# Minibinder substitutions at the RimM interface

The target is ribosome maturation factor RimM from a Flavobacteriales bacterium.

Target sequence: MDLSQLHHLGRLGKPWGHRGELVFHLGDTELEEVLELGVLFAELDGLRVPFHVSHLREHPRVGAVVKFEDIDDPQSGSFLVNCEVYAPPGHIPPELEQQEDEENLNPEDLIGMLVLDENYGELGEITGTEGTEAHPVMVVRKGEQEILIPMVDDMITGIDFDTGHLVVRTPPGLVDLYRSM

Starting minibinder sequence: NLDKKILKILLRFILRLIPKIYSKSKKEVVKLYIDILEEAVDKNKSPFMQKLKDNLYGVIDWLKEKFEKKYGNQ

Predicted complex (target, then binder):
């Protein structure tokens, strides 16, 4: 795969509203063609960095606006202003709200549990949840450190509600990456 | 500063990719996400990201292992 050969779509403009939308100046591409894309690339410092698209919509005054996941306010999106935008190398559909099989534990039932990683030891306490009902994420805190762990069955290797312990096996390197933030 | 923002974006990309391996997502879409992540890591030559490459490849290798576990019998 060669990200340098991606199709150019346009350029990001100024922040729009208060929730992290950005004006999206489309080049020759029609809006309808980009509405089907769940990932867009922004060029940052010579690198093409992938972003999940939360939504993309037409706006009568500015043309189009885009909301990227985890860009939730104007300040957090300011580094994207004037970045060139490219299409993904294949078709990556938007993340539509579709029901997944709901075989996971209710993440709210786990708040307060101590998380122990088989390789990293104590990670901290579950203080909250993020993500969606289909893709829940545990927020694990120890002091000032915060680690986000997706709640998938393969990672959970033990659970004891009586002692309040959750045992996990996170991907090698993931904890280290969060601790490097 | 920009390096840490890029790492945060890649971590969020990873966070969303992990559950797709355990979902009804098509093999080709999941493979494409993994390939995108790997090339974004491969092409980043910043000193900050170079220090983290072993950890990033650790996660990528884990993703590839789980991908093969789910789809390798097709």
């Amino acid at each position: 795969m060669d990200l340098s050969q991606l199709h150019h779509l346009g350029r990001l403009g100024k922040p729009w509203g208060h929730r992290g939308e950005l004006v999206f100046h489309l080049g020759d591409t029609e809006l309808e063609e980009v509405l089907e894309l769940g990932v867009l690339f922004a060029e940052l410092d010579g690198l093409r960095v992938p972003f999940h698209v939360s939504h993309l919509r037409e706006h009568p005054r500015v043309g189009a606006v885009v909301k990227f996941e985890d860009i939730d306010d104007p300040q957090s999106g300011s580094f994207l202003v004037n970045c060139e935008v490219y299409a993904p190398p294949g078709h990556i559909p938007p993340e539509l709200e579709q029901q997944e099989d709901e075989e996971n534990l209710n993440p709210e039932d786990l708040i307060g549990m101590l998380v122990l990683d088989e390789n990293y030891g104590e990670l901290g306490e579950i203080t909250g949840t993020e993500g969606t009902e289909a893709h829940p994420v545990m927020v694990v805190r120890k002091g000032e450190q915060e680690i986000l762990i997706p709640m998938v069955d393969d990672m959970i290797t033990g659970i004891d509600f009586d002692t309040g312990h959750l045992v996990v096996r996170t991907p090698p390197g993931l904890v280290d990456l969060y601790r490097s933030m | 500063n920009l390096d840490k923002k890029i790492l945060k974006i890649l971590l969020r990309f990873i966070l969303r990719l992990i559950p797709k391996i355990y979902s009804k997502s098509k093999k080709e879409v999941v493979k494409l996400y993994i390939d995108i992540l790997e090339e974004a890591v491969d092409k980043n030559k910043s000193p900050f990201m170079q220090k983290l490459k072993d950890n990033l490849y650790g996660v990528i290798d884990w993703l590839k292992e789980k991908f093969e576990k789910k789809y390798g019998n097709q």

All structures and binding effects described here, however plausible, come from computation and have not been measured.

## Contacts across the three binder helices

The variant F13M+R16K scores level with the parent sequence, which is retained. In binder helix 1, F13 lies against target P50 and H52, whereas methionine reaches only P50. K16 still touches target H52 and pairs with E69, but exchanges the salt bridge to E95 for one to D70. Conserving the positive charge may suffice beside these acidic residues.

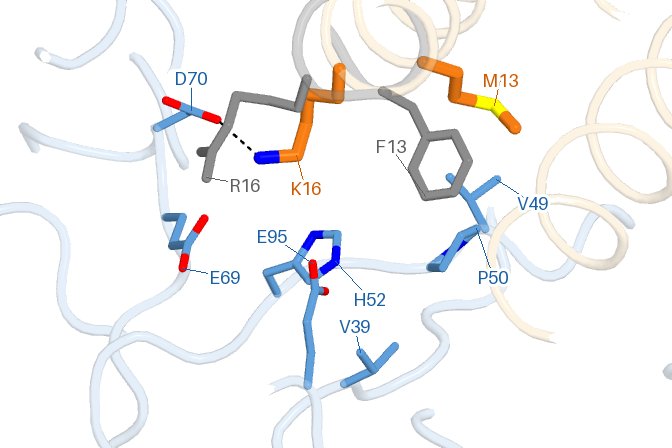
F13M and R16K near target P50, H52, E69, D70 and E95, with old side chains gray, new ones orange and target residues blue. Each close-up shows one of several predicted models, with close polar atoms joined by dashes; the text goes by what most predictions agree on, which may be fewer bonds.

K8V+V59A is computed to be strongly unfavorable and is discarded. Binder K8 originally rests on target M181, while V59 in helix 3 touches G173 and L174 and forms a backbone hydrogen bond with P172. The variant cannot be placed reliably on the target, so lost packing is only a possible cause, at either position.

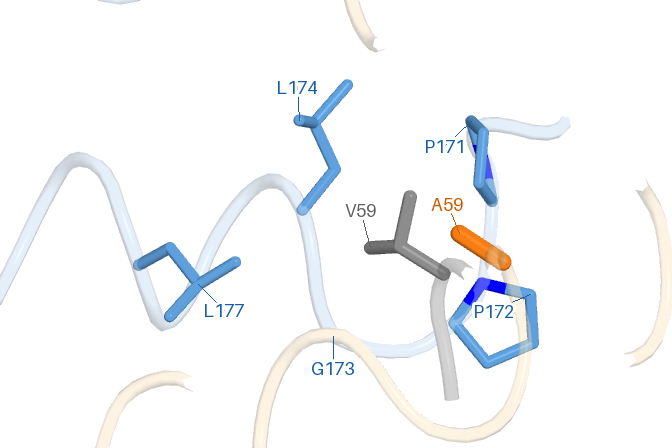
V59A, overlaid on the earlier design's pose, near target P172, G173 and L174.

L32K+F48L underperforms markedly in silico and is not kept. Binder L32 in helix 2 contacts target G90 and I92; lysine retains only I92, and neighboring binder residues lose target M1. F48 in helix 3 merely grazes target S180, and leucine makes no stable contact. A charge on a nonpolar patch or altered packing within the binder could be responsible.

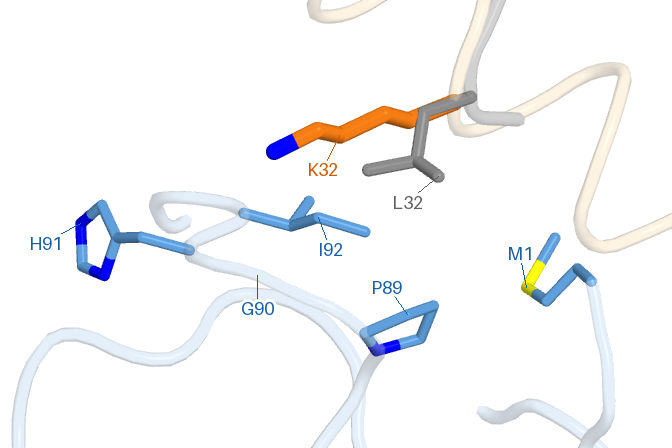
L32K near target M1, G90 and I92.

With P19Y, the modelled interface deteriorates sharply, and the parent sequence stands. Binder P19, late in helix 1, sits against target H135. No dependable pose emerges for the tyrosine variant, leaving no contacts from which to explain the result.

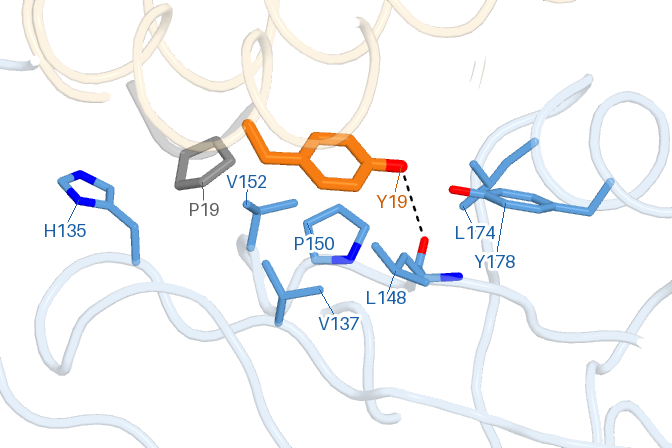
P19Y near target H135, P150 and V152.

## The N-terminal region and charged contacts

K5I+I9S outperforms the starting design in silico and becomes the parent sequence. Early in binder helix 1, isoleucine preserves the contact of K5 with target F79, and its nonpolar side chain plausibly suits that aromatic ring better. Binder I9 lies on target V49 and F51, while the smaller serine only brushes P50 and F51. Neither substitution can be credited separately.

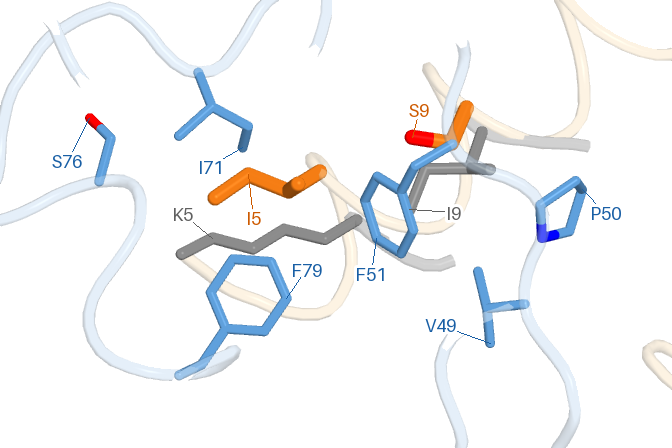
K5I and I9S near target V49, P50, F51 and F79.

R12E is computed to be neutral and is not adopted. Binder R12 forms a salt bridge with target D70, and glutamate instead puts a like charge beside it. New contacts elsewhere, including a hydrogen bond from binder Y33 to target H52, may offset the expected repulsion.

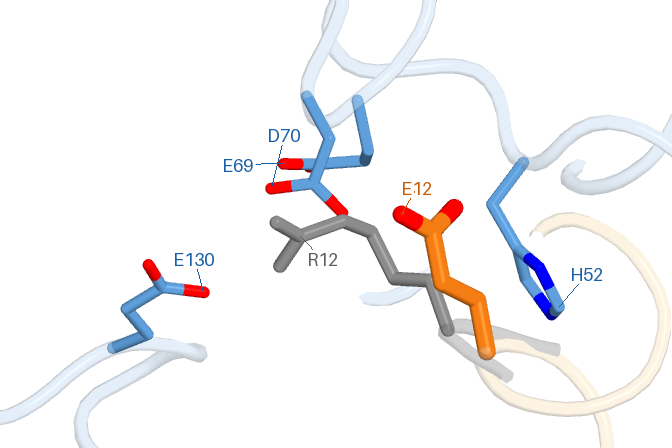
R12E near target E69, D70 and E130.

E39K scores below the parent sequence and is set aside. Both glutamate and lysine at this helix 2 position touch target L3, and binder K24 gains a contact with target E100. These contacts do not account for the decline, although the charge reversal may be to blame.

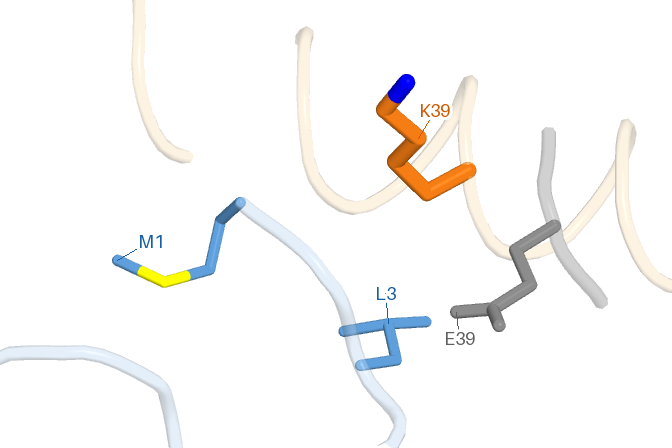
E39K near target M1 and L3.

The modelled interface improves with L2R, which is carried forward alongside K5I+I9S. In the parent sequence, binder L2 has no persistent partner on the target. Arginine forms a salt bridge with target D45 and lies against F79, probably because its long side chain offers both a charged tip and a surface for packing.

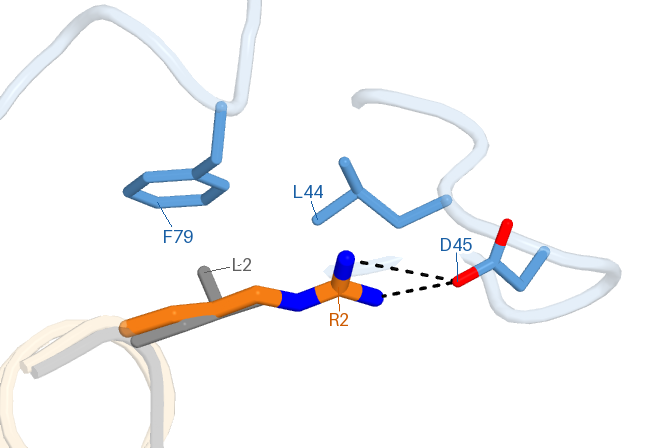
L2R near target L44, D45 and F79.

## Helix 2 and the far end of helix 1

V29F neither outperforms nor underperforms in silico, so valine stays. Binder V29 meets the target loop at G90 and I92, and the larger ring adds H91. Binder K20 and S23 meanwhile lose target E97, which may cancel any benefit.

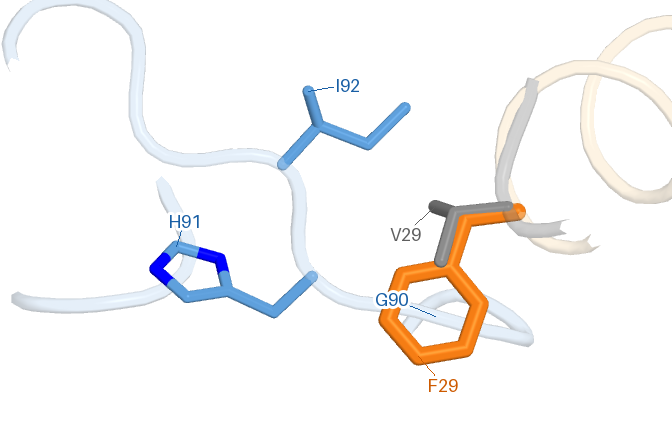
V29F near target G90, H91 and I92.

P19Y+D54E scores on a par with the parent sequence and is not retained. Where binder P19 touches only target H135, tyrosine also reaches Q99, P136, P150 and V152 and hydrogen-bonds to the backbone of P136 and M151. Binder position 54, in helix 3, makes no lasting contact as either acid. The ring can evidently be accommodated here, although binder contacts with target V49 and I92 are lost.

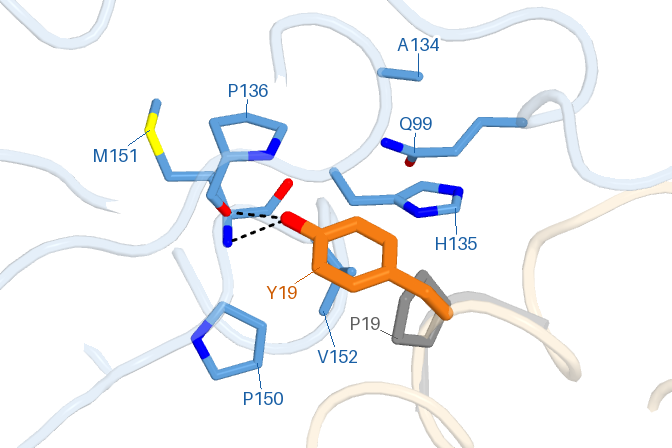
P19Y near target Q99, H135, P136, P150, M151 and V152.

I36Q leaves the modelled interface about as favorable as before and is passed over. Binder I36 in helix 2 touches target L3, F41 and P89, whereas glutamine keeps only F41. This nonpolar patch appears to tolerate a smaller footprint and a polar side chain.

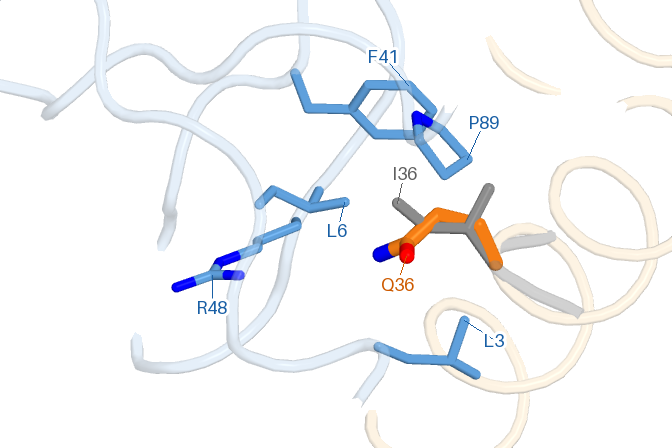
I36Q near target L3, F41 and P89.

P19Y alone is computed to be neutral in the current parent sequence, and proline is kept. Tyrosine again extends beyond target H135 to the same partners and backbone hydrogen bonds, so these do not require D54E. The contrast with its large penalty in the starting design suggests that the effect depends on the surrounding sequence or on how reliably the complex is modelled.

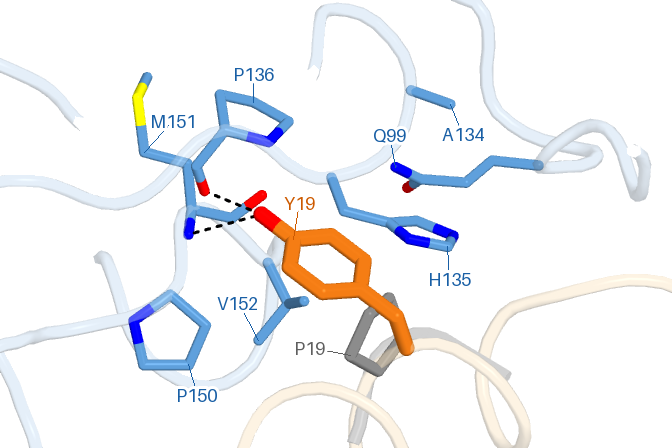
P19Y near target H135, P136, P150, M151 and V152.

## The helix 1 face and its surroundings

L11V+L15I scores much like the parent sequence, which remains in place. Valine preserves the contacts of binder L11 with target L177, Y178 and M181. Isoleucine preserves those of binder L15 with target V137, L148 and P150, and adds L174. This hydrophobic surface seems to accept several aliphatic shapes.

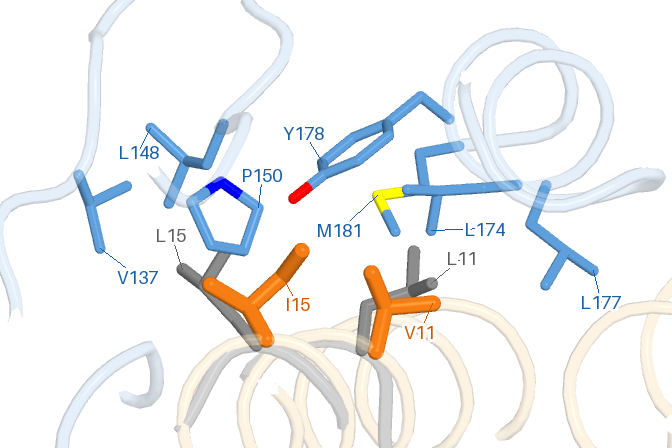
L11V and L15I near target V137, L148, P150, L177, Y178 and M181.

R12K+K20E is computed to be unfavorable and is dropped. Binder K12 keeps the arginine's salt bridges to target E69 and D70 but loses E130 and H52. Binder K20 touches target I92 and pairs with E97; glutamate gives up both and hydrogen-bonds to H135. Since even R12E is tolerated in an earlier parent sequence, K20E is the likelier cause, though it is not tested alone.

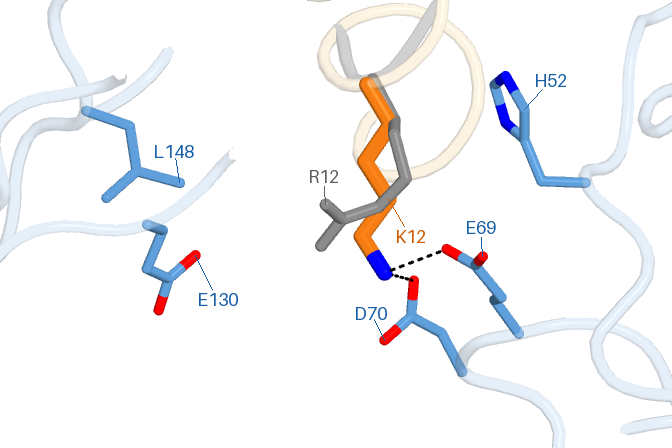
R12K near target H52, E69, D70 and E130.

Y33H+G58A matches the parent sequence in silico and is not taken forward. Binder Y33 covers target P88, P89 and G90, while histidine packs only against P89 but keeps the hydrogen bond to the G90 backbone. In helix 3, alanine firms up the marginal contact of binder G58 with target P172. A small loss and a small gain may balance.

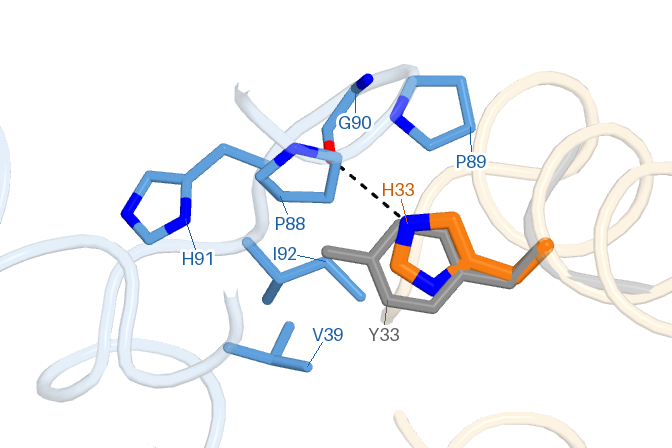
Y33H near target P88, P89 and G90.

With I6L+S23N the modelled interface deteriorates, and the pair is rejected. Leucine keeps the contact of binder I6 with target F79 but trades V49 for F51. In the loop after helix 1, binder S23 touches target E97, whereas asparagine finds no regular partner, and binder K20 also loses E97 and I92. Similar losses occur in neutral variants, so the cause remains uncertain.

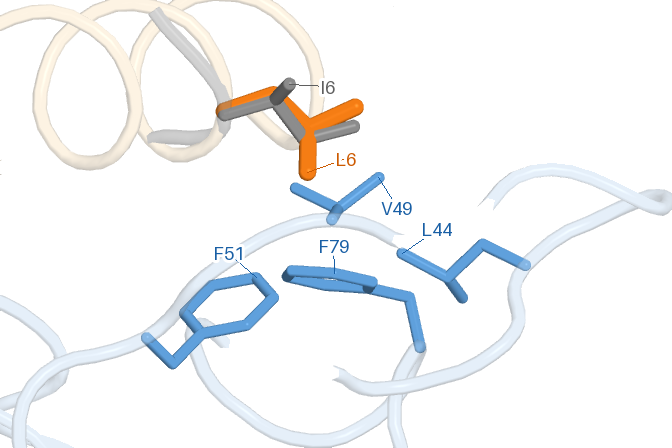
I6L near target V49, F51 and F79.

L15N is computed to make little difference, and leucine is retained. Asparagine loses the contact of binder L15 with target V137, keeps L148 and P150, and hydrogen-bonds to Y178. That bond may compensate for placing a polar group on a hydrophobic surface.

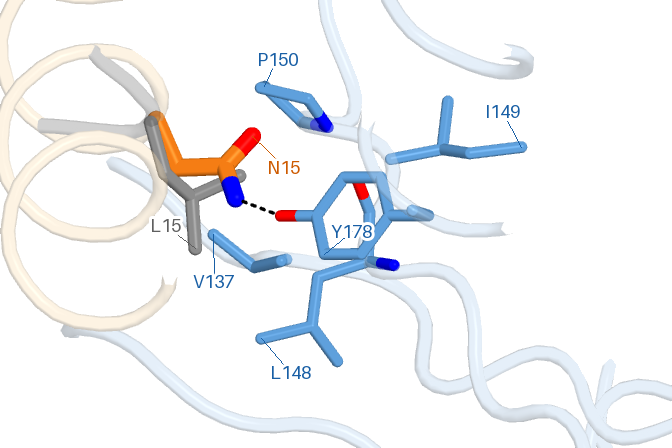
L15N near target V137, L148, P150 and Y178.

D35E+F48D scores far below the parent sequence and is discarded. Binder position 35 in helix 2 only skims the target, at L3 before and M1 after, while aspartate at position 48 loses the faint contact with target S180. Such small changes hardly explain the result. Both variants replacing F48 fare very poorly, suggesting that it supports the binder's own fold, although neither isolates it.

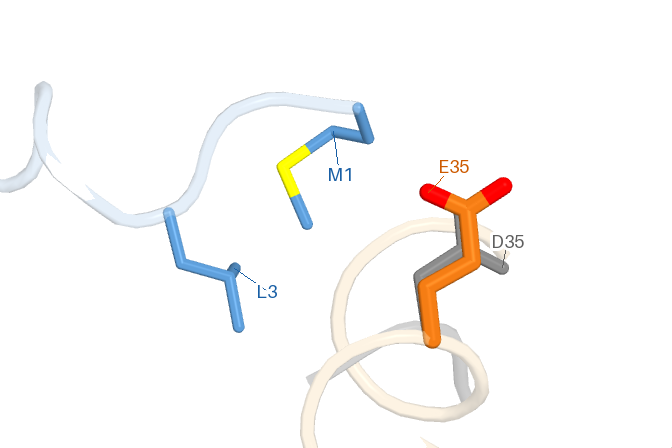
D35E near target M1 and L3.

## The assembled interface

The best design carries L2R+K5I+I9S. It scores far above the starting design, and its interface is predicted with confidence.

Final minibinder sequence: NRDKIILKSLLRFILRLIPKIYSKSKKEVVKLYIDILEEAVDKNKSPFMQKLKDNLYGVIDWLKEKFEKKYGNQ

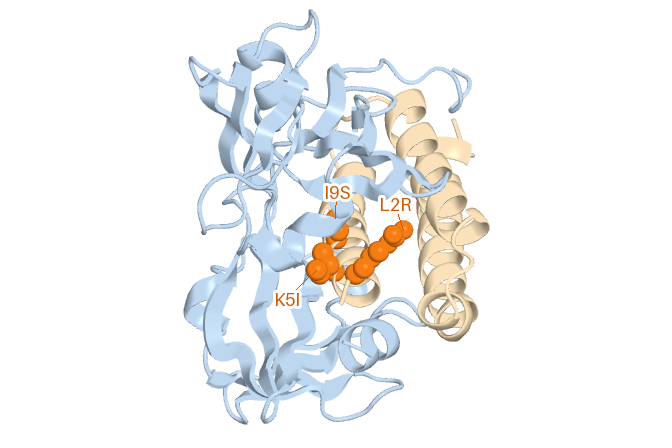
The whole final complex, with the target pale blue, the binder pale orange and side chains that differ from the start as orange spheres.

The predictions favor a binder whose first helix combines nonpolar packing with basic side chains. At its start, the preferred residues are R2 for target D45 and F79, I5 and I6 for the surface around target F79, and a small S9, which in the final model hydrogen-bonds to the target P50 backbone. Binder F13 covers target P50 and H52, while L11, L15 and I18 occupy the hydrophobic surface formed by target L148, P150, V152, L177 and Y178. Aliphatic side chains suit positions 11 and 15, though 15 also accepts a hydrogen-bonding asparagine.

Binder K8, R12, R16 and K20 complement target E69, D70, E130 and E97, with the charge at position 12 apparently dispensable. Helix 2 presents V29, L32, Y33 and I36 to target F41 and the P88–I92 loop. Helix 3 lays L52, L56, V59 and W62 along target P171–L177, and binder Y22 and K66 engage target D154.

The predictions disfavor lysine at binder position 39, whose glutamate pairs with target R48 in the final model. On the weaker evidence of paired substitutions, they also argue against replacing binder F48, shortening K8 and V59, putting a charge at 32, making 20 acidic or combining I6L with S23N. Larger aromatic residues at 19 and 29 add contacts but bring no predicted gain in binding.